# Reading a nanobody interface on a Setaria protein

The target is a reverse transcriptase zinc-binding domain-containing protein from Setaria, possibly just one domain of it.

Target sequence: MAIHCYNCVLCNGAVEESMFHLFFTCQFSEVCWEYLGIVWNTTAQPTDMVIEAKQNFGSSAFREIMITGCWGIWCHRNAIIFDSAGISLVTWKATFREELSNTIIRAKPSLKAFLNPWLCNLN

The site combines helical surface, including the stretch from Thr25 to Tyr35, with a loop from Val39 to Thr43 and the end of the chain around Trp118 and Asn123. The binder is a 115-residue nanobody, numbered sequentially rather than by an antibody convention.

Starting nanobody: QVQLQESGGGLVQAGGSLRLSCAASGSISDVKRSTWYRQAPGKQREWVATMYKNGTTYYASSVEGRFTLSRDNAKNTVYLQMNSLKPEDTAVYYCNLYEDDIRYWGQGTQVTVSS

Modelled complex:
């Protein structure tokens, strides 16, 4: 059992890990969100942060994309800690695309109609 | 109030090169990171590249090896050097600077790559 606070593995231990840091303020995670076109105002209250990001993103699919982005960050963090993986935006992108594709398979028609072309255009 | 002006866009043949500039007016003293996005007509805006204050850079896979970020702190200017341009690079390119939890956007500069 760990007694010490863990530092964030996604920024090479530069900052103590918290959920807020891991998902929103870590340099690696910031690039993930920029890649997805999601903009966070991290000085706002958490509820306002999400409302603003959703409004700025301008899509009904914001929730699915955001949750999949977070899941990818979490999975990548765990792979580094438990499986000796290296930090890799390429690996995170692959995880994100796979998980979003699975979401699309199960999505209702209106969500599929947005997400399919959105994912195809994602660089 | 801070304003960003992108420049350096234009028409270029496939295989050619362009250098985009993003110049900040006003008092920007400590940019945490700078990002380039691009948007083709009828498409969503896509991320191109990000550079952090410490020099760490990230590139979209479609541009890696062809595009290079750099900056001149004395001129408050960030550059995107674009080599080996392809028709699919055609888009309006936008600069974004992040300082003190404030995000600044430019108006965009058109890049057109002909075959």
């Amino acid at each position: 059992m760990a007694i010490h606070c863990y530092n964030c593995v996604l920024c090479n231990g530069a900052v103590e890990e918290s959920m807020f840091h891991l998902f929103f303020t870590c340099q690696f995670s910031e690039v993930c969100w920029e890649y997805l076109g999601i903009v966070w105002n991290t000085t706002a209250q958490p509820t306002d942060m999400v409302i603003e990001a959703k409004q700025n993103f301008g899509s009904s699919a914001f929730r699915e994309i955001m949750i999949t982005g977070c899941w990818g960050i979490w999975c990548h963090r765990n792979a580094i800690i438990f499986d000796s993986a290296g930090i890799s935006l390429v690996t995170w992108k692959a995880t994100f695309r796979e998980e979003l594709s699975n979401t699309i398979i199960r999505a209702k028609p209106s969500l599929k109609a947005f997400l399919n072309p959105w994912l195809c255009n994602l660089n | 109030q801070v304003q960003l002006q992108e420049s350096g866009g234009g028409l270029v043949q496939a295989g050619g090169s362009l250098r985009l500039s993003c110049a900040a007016s006003g008092s920007i003293s400590d940019v945490k990171r700078s990002t380039w996005y691009r948007q083709a007509p009828g498409k969503q805006r896509e991320w191109v590249a990000t550079m952090y204050k410490n020099g760490t850079t990230y590139y979209a896979s479609s541009v890696e090896g062809r595009f290079t970020l750099s900056r001149d702190n004395a001129k408050n200017t960030v550059y995107l050097q674009m080599n080996s341009l392809k028709p699919e690079d055609t888009a309006v390119y936008y600069c974004n600077l992040y300082e003190d939890d404030i995000r600044y956007w430019g108006q965009g500069t058109q890049v057109t790559v002909s075959s």

All structures and binding effects here are computed, not measured. Each mutant is made from and compared with the parent sequence, meaning the best design so far.

## 1. Y58S

Does predicted binding get worse or better with Y58S? Much worse, most likely. The binder's Tyr58, in CDR2, hydrogen-bonds to the target's Gln27 and rests against Val31. With serine, the mutant has no reliable modelled pose. Serine keeps a hydroxyl, but probably lacks the reach and surface that the ring supplies.

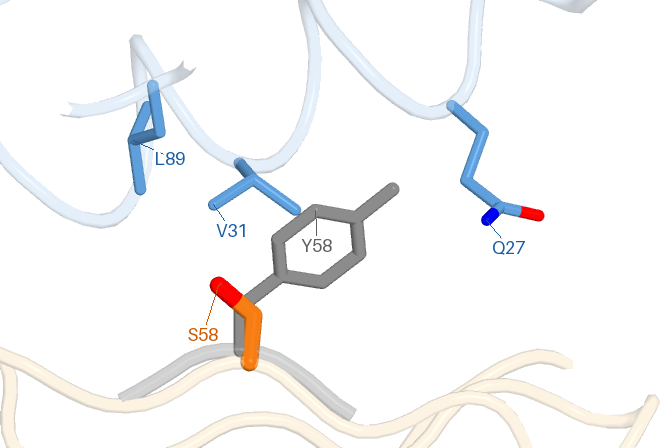
Y58S overlaid on the parent pose near the target's Gln27, Val31 and Leu89, with the old side chain gray, the new one orange and target residues blue. Dashes in these pictures mark polar contacts in a single prediction; the text goes by what most predictions agree on, which may be fewer bonds.

## 2. R33W

Would R33W hurt the binder's grip? Yes, it is predicted to weaken it severely. The binder's Arg33, in CDR1, lies against the target's Glu30 and Glu34 and forms salt bridges with them. The tryptophan mutant cannot be placed with confidence. Charge is lost, but the difficulty may instead be fitting a broad, rigid double ring here.

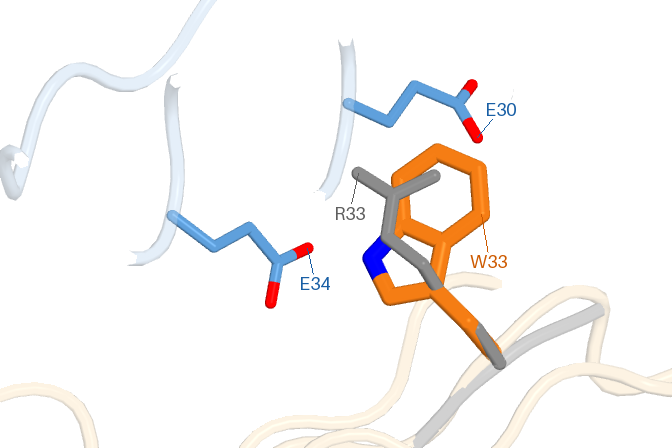
R33W overlaid on the parent pose beside the target's Glu30 and Glu34.

## 3. R103H

Does R103H raise, lower or preserve predicted binding? It lowers it sharply. The binder's Arg103, in CDR3, makes a salt bridge with the target's Glu34 and leans on Val39. Histidine leaves the pose uncertain. Shorter and mostly uncharged at neutral pH, it is probably a poor partner for that glutamate.

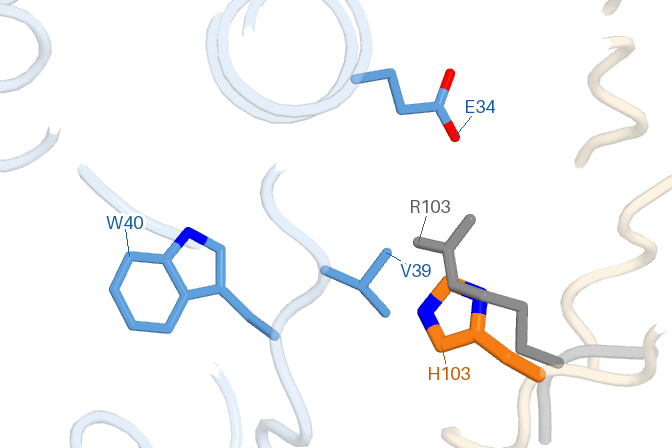
R103H with the target's Glu34, Val39 and Trp40.

## 4. R33E

Is binding expected to get worse or better with R33E? Far worse. The binder's Arg33 offers positive charge to the target's Glu30 and Glu34, and glutamate reverses it. No dependable pose emerges, plausibly because neighbouring carboxylates repel one another.

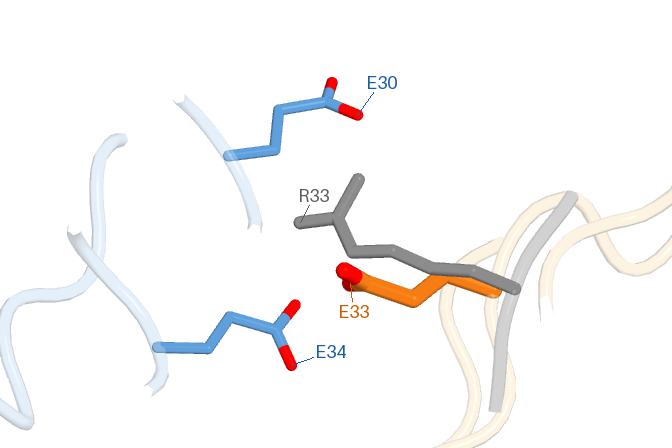
R33E overlaid on the parent pose beside the target's Glu30 and Glu34.

## 5. Y52E

Would Y52E loosen the modelled grip? Yes, greatly. The binder's Tyr52, in CDR2, covers the target's Gln27 and Val31 and hydrogen-bonds to Glu30 and the Gln27 backbone. The glutamate mutant has no trustworthy pose. It presumably suffers both from losing the ring and from bringing negative charge near Glu30.

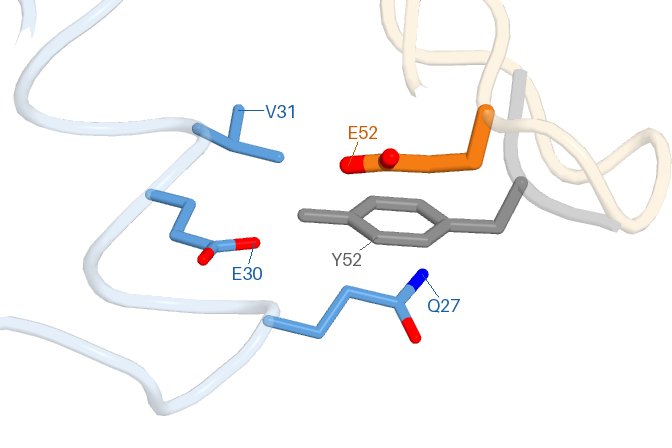
Y52E with the target's Gln27, Glu30 and Val31.

## 6. Y58E

Should Y58E raise, lower or preserve binding? It is predicted to lower it a great deal. The binder's Tyr58 meets the target's Gln27 and Val31, and with glutamate the docking is again uncertain. Glutamate reaches farther than serine and can accept hydrogen bonds, but a carboxylate seems a poor cover for nonpolar valine.

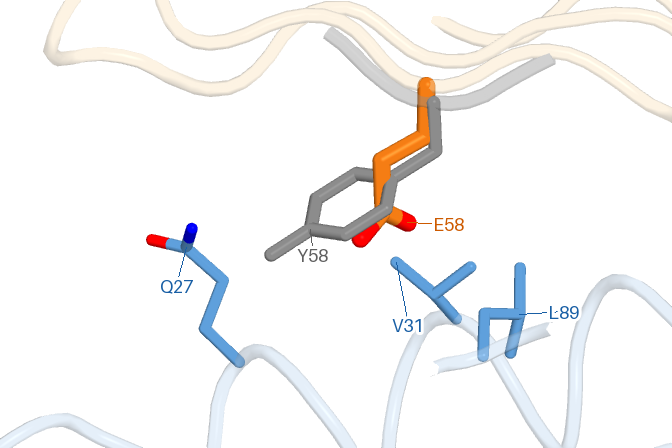
Y58E overlaid on the parent pose near the target's Gln27, Val31 and Leu89.

## 7. N54D

Does binding get worse or better with N54D? Better, the prediction says. The binder's Asn54, in CDR2, only grazes the target's Gln27, and aspartate does the same. The edit adds negative charge with almost no change in shape, and the contacts do not explain the gain. N54D joins the parent sequence.

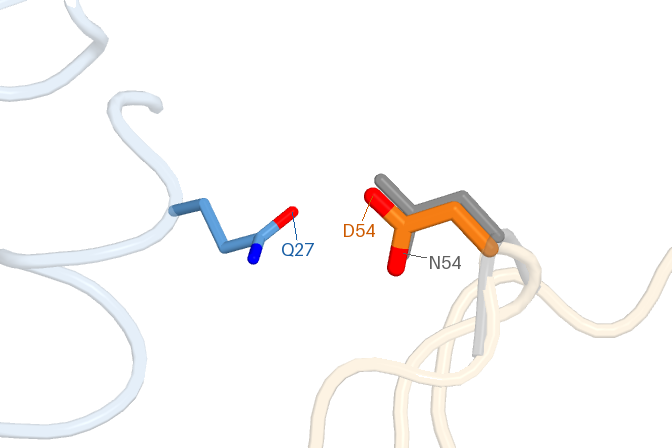
N54D beside the target's Gln27.

## 8. D101H

Would D101H hurt the grip? No, predicted binding holds about steady. The binder's Asp101, in CDR3, sits against Thr43 in the target's loop. Histidine keeps that contact and adds a hydrogen bond to Thr42, while the binder's Thr35 stops packing against the target's Glu34. These changes may offset each other, and the parent sequence keeps aspartate.

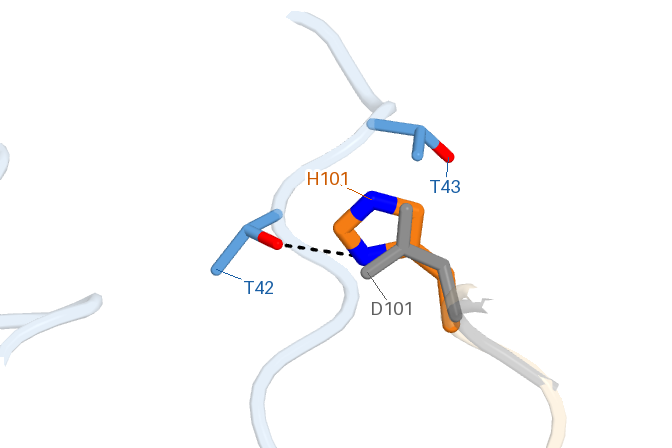
D101H with the target's Thr42 and Thr43.

## 9. Y52N

Does Y52N raise, lower or preserve computed binding? It lowers it steeply. The binder's Tyr52 offers both hydrogen bonds and a flat face to the target's helix around Gln27, Glu30 and Val31. Asparagine can hydrogen-bond and carries no charge, yet gives no convincing pose. The missing ring is the likely cause.

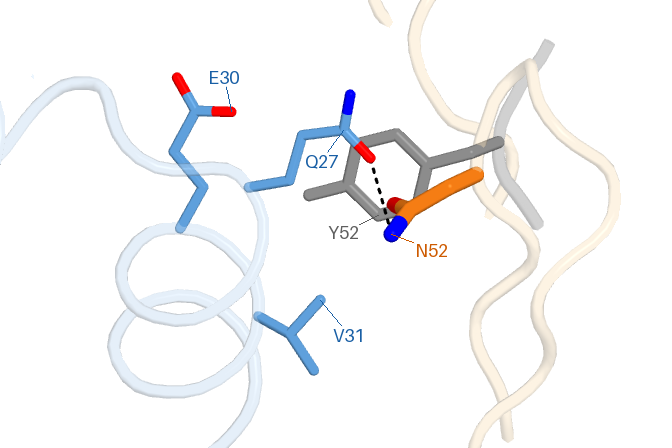
Y52N with the target's Gln27, Glu30 and Val31.

## 10. R103L

Will binding be worse or better with R103L? Much worse, in all likelihood. Leucine might suit the target's Val39, which the binder's Arg103 touches, but it cannot replace the salt bridge to Glu34. The mutant has no well-defined pose, which suggests that a nonpolar side chain is not enough.

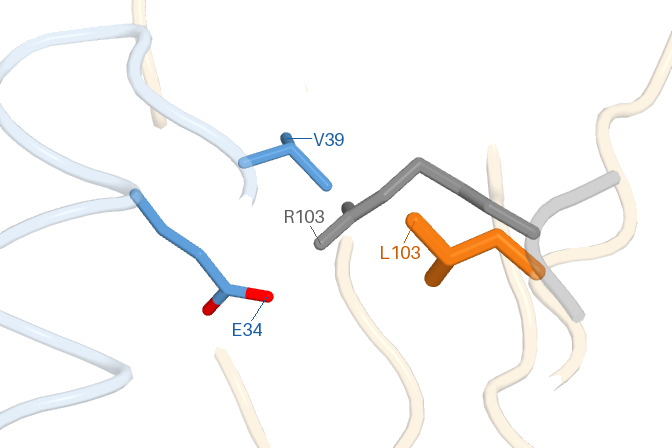
R103L with the target's Glu34 and Val39.

## 11. Y52F

Would Y52F weaken the binder's hold? No, it is predicted to improve it. Removing the hydroxyl from the binder's Tyr52 gives up the hydrogen bonds to the target's Glu30 and Gln27 backbone, but the ring now lies against Gln27, Glu30 and Val31.

Elsewhere, the binder's Asp54 gains a hydrogen bond to Gln27 and its Tyr37 gains one to the Glu34 backbone, although its Thr35 loses packing against Glu34. The ring appears to be what matters, and it may settle better without the hydroxyl. The parent sequence now carries N54D and Y52F.

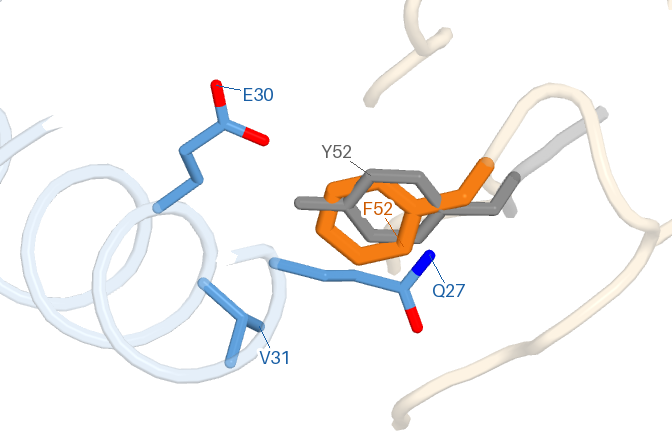
Y52F with the target's Gln27, Glu30 and Val31.

## 12. F52I

Is F52I predicted to raise, lower or preserve binding? To lower it, by a wide margin. The binder's Phe52 spans the target's Gln27, Glu30 and Val31, whereas isoleucine touches only Gln27. The binder's Trp47 also loses Val31, and its Gln44 loses contact with Asn121 and the Trp118 backbone. New contacts from binder residues 60 to 62 to the target's Asn123 do not compensate. A flat aromatic shape seems necessary, beyond hydrophobicity alone.

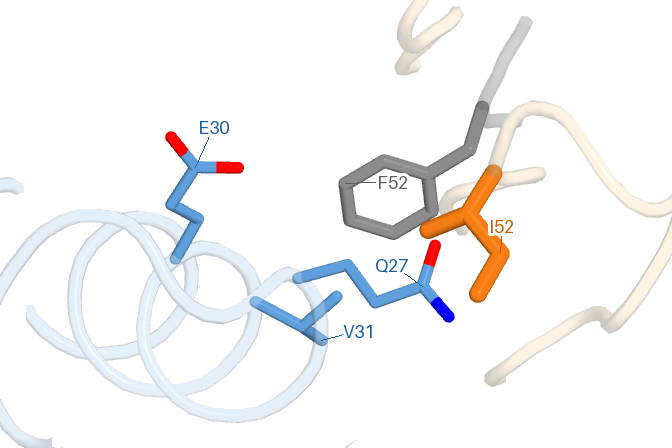
F52I with the target's Gln27, Glu30 and Val31.

## 13. R103I

Does the computed binding worsen or improve with R103I? It worsens greatly. Isoleucine keeps the contact that the binder's Arg103 makes with the target's Val39, but loses the salt bridge to Glu34. The binder's Thr35 and Thr50 pick up contacts with Glu34, while its Tyr58 loses the target's Leu89. Together with histidine and leucine, this points to a need for arginine's long, positively charged side chain.

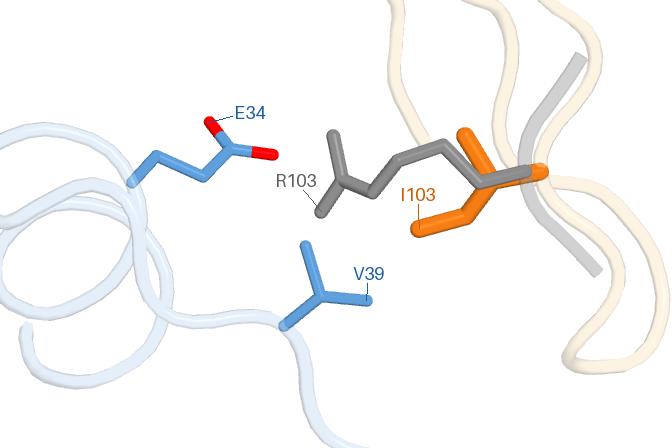
R103I with the target's Glu34 and Val39.

## 14. T35H

Would T35H hurt the grip? Yes, binding is expected to weaken. The binder's Thr35, in CDR1, hydrogen-bonds to the target's Glu34, while histidine merely presses against it. The binder's Arg33 loses packing on Glu34, and its Tyr37 and Gln44 lose hydrogen bonds to the target's backbone. New contacts, from binder Thr50 to target Val31 and binder Ser61 to target Lys93, fall short of repairing this. The larger ring may crowd the groups around Glu34.

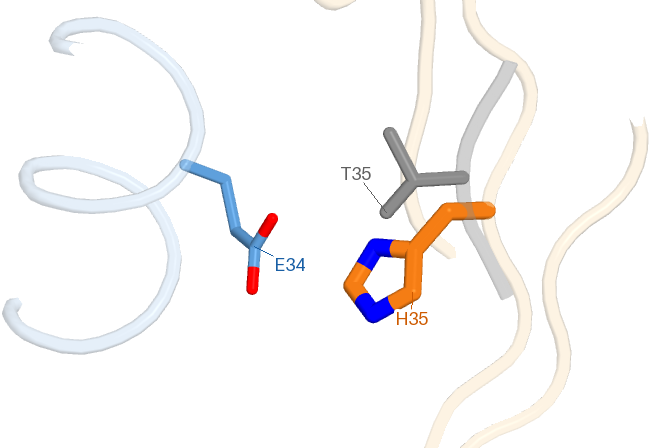
T35H beside the target's Glu34.

## 15. T50S

Does T50S raise, lower or preserve binding? It lowers it, according to the prediction. In the current parent sequence, Thr50 of CDR2 only brushes the target's Val31 and Glu34. Serine hydrogen-bonds to Glu34, and the binder's Thr35 packs against that residue again. However, the binder's Tyr37 loses its hydrogen bonds to Glu34, and its Gln44 loses the one to the Trp118 backbone. The local gain apparently costs more elsewhere, so threonine stays.

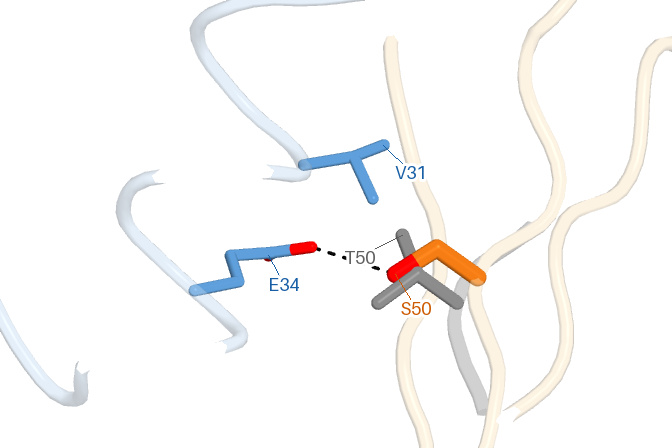
T50S with the target's Val31 and Glu34.

## 16. Y58T

Is predicted binding worse or better with Y58T? Much worse. By now the binder's Tyr58 rests on the target's Val31 and Leu89, with no hydrogen bond to Gln27. Threonine offers a methyl group that serine lacks, but still yields no reliable pose. It is probably too small to cover this nonpolar patch.

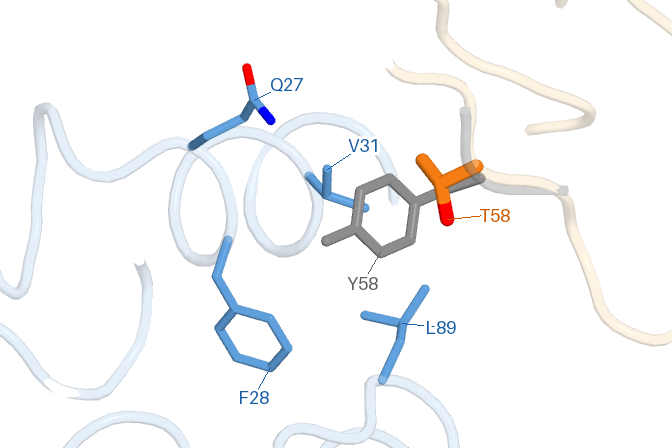
Y58T overlaid on the parent pose near the target's Gln27, Phe28, Val31 and Leu89.

## 17. R33Y

Would R33Y hurt the binder's grip? No, binding is expected to stay about the same. Tyrosine gives up the salt bridges of the binder's Arg33 but still lies against the target's Glu30 and Glu34. The binder's Asp54 also loses its hydrogen bond to Gln27. Positive charge therefore looks dispensable here, and tryptophan may have fared badly because of its shape, though it was tried in an earlier parent sequence. With no gain, arginine stays.

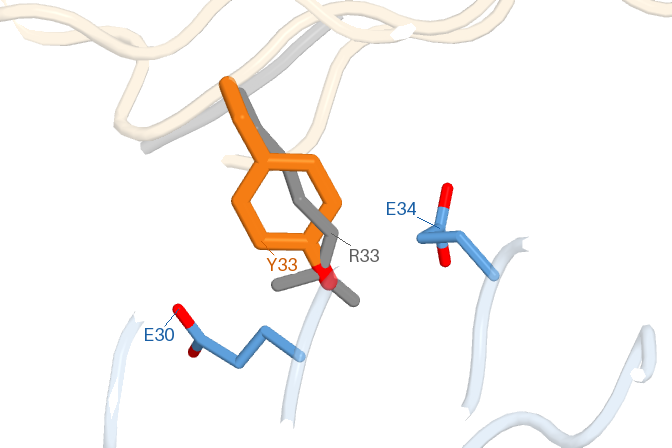
R33Y with the target's Glu30 and Glu34.

## What this target wants from a binder

The best design carries N54D and Y52F. It has a confidently modelled interface and is predicted to bind far better than the starting nanobody.

Final nanobody: QVQLQESGGGLVQAGGSLRLSCAASGSISDVKRSTWYRQAPGKQREWVATMFKDGTTYYASSVEGRFTLSRDNAKNTVYLQMNSLKPEDTAVYYCNLYEDDIRYWGQGTQVTVSS

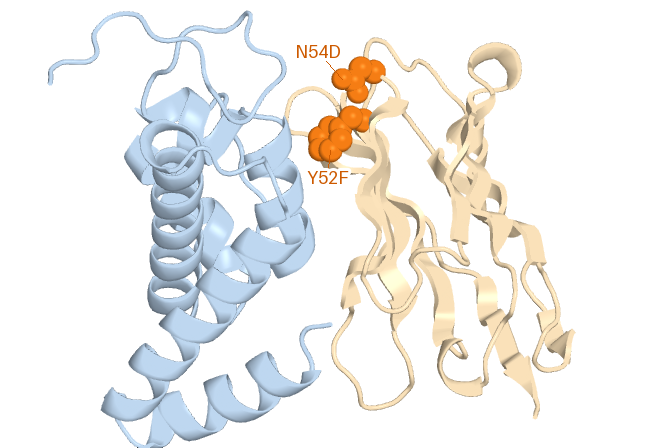
The whole final complex, with the target pale blue, the binder pale orange and the side chains changed by Y52F and N54D as orange spheres.

The predictions favor a binder organized around the target's Glu34. Keep arginine at binder position 103 for the salt bridge, and Thr35 and Tyr37 for hydrogen bonds. Position 33 needs to fit against the target's Glu30 and Glu34, which arginine or tyrosine can do, while the binder's Lys32 pairs with Glu30.

Around the target's Val31, they favor aromatic rings: phenylalanine at binder position 52 and tyrosine at 58. Aspartate is preferred to asparagine at 54, and threonine to serine at 50. Position 101, facing the target's loop, accepts aspartate or histidine. The binder's Trp47 also covers Val31, its Tyr98 bonds to the target's Trp40 backbone, and its Gln44 and Glu46 hold the target's chain end, though no mutant tests these positions.

The predictions argue against glutamate or tryptophan at binder position 33, histidine at 35, small or nonaromatic replacements at 52 and 58, and shorter, uncharged side chains at 103. A new hydrogen bond is no guarantee of improvement, so judge each edit by what happens across the whole interface.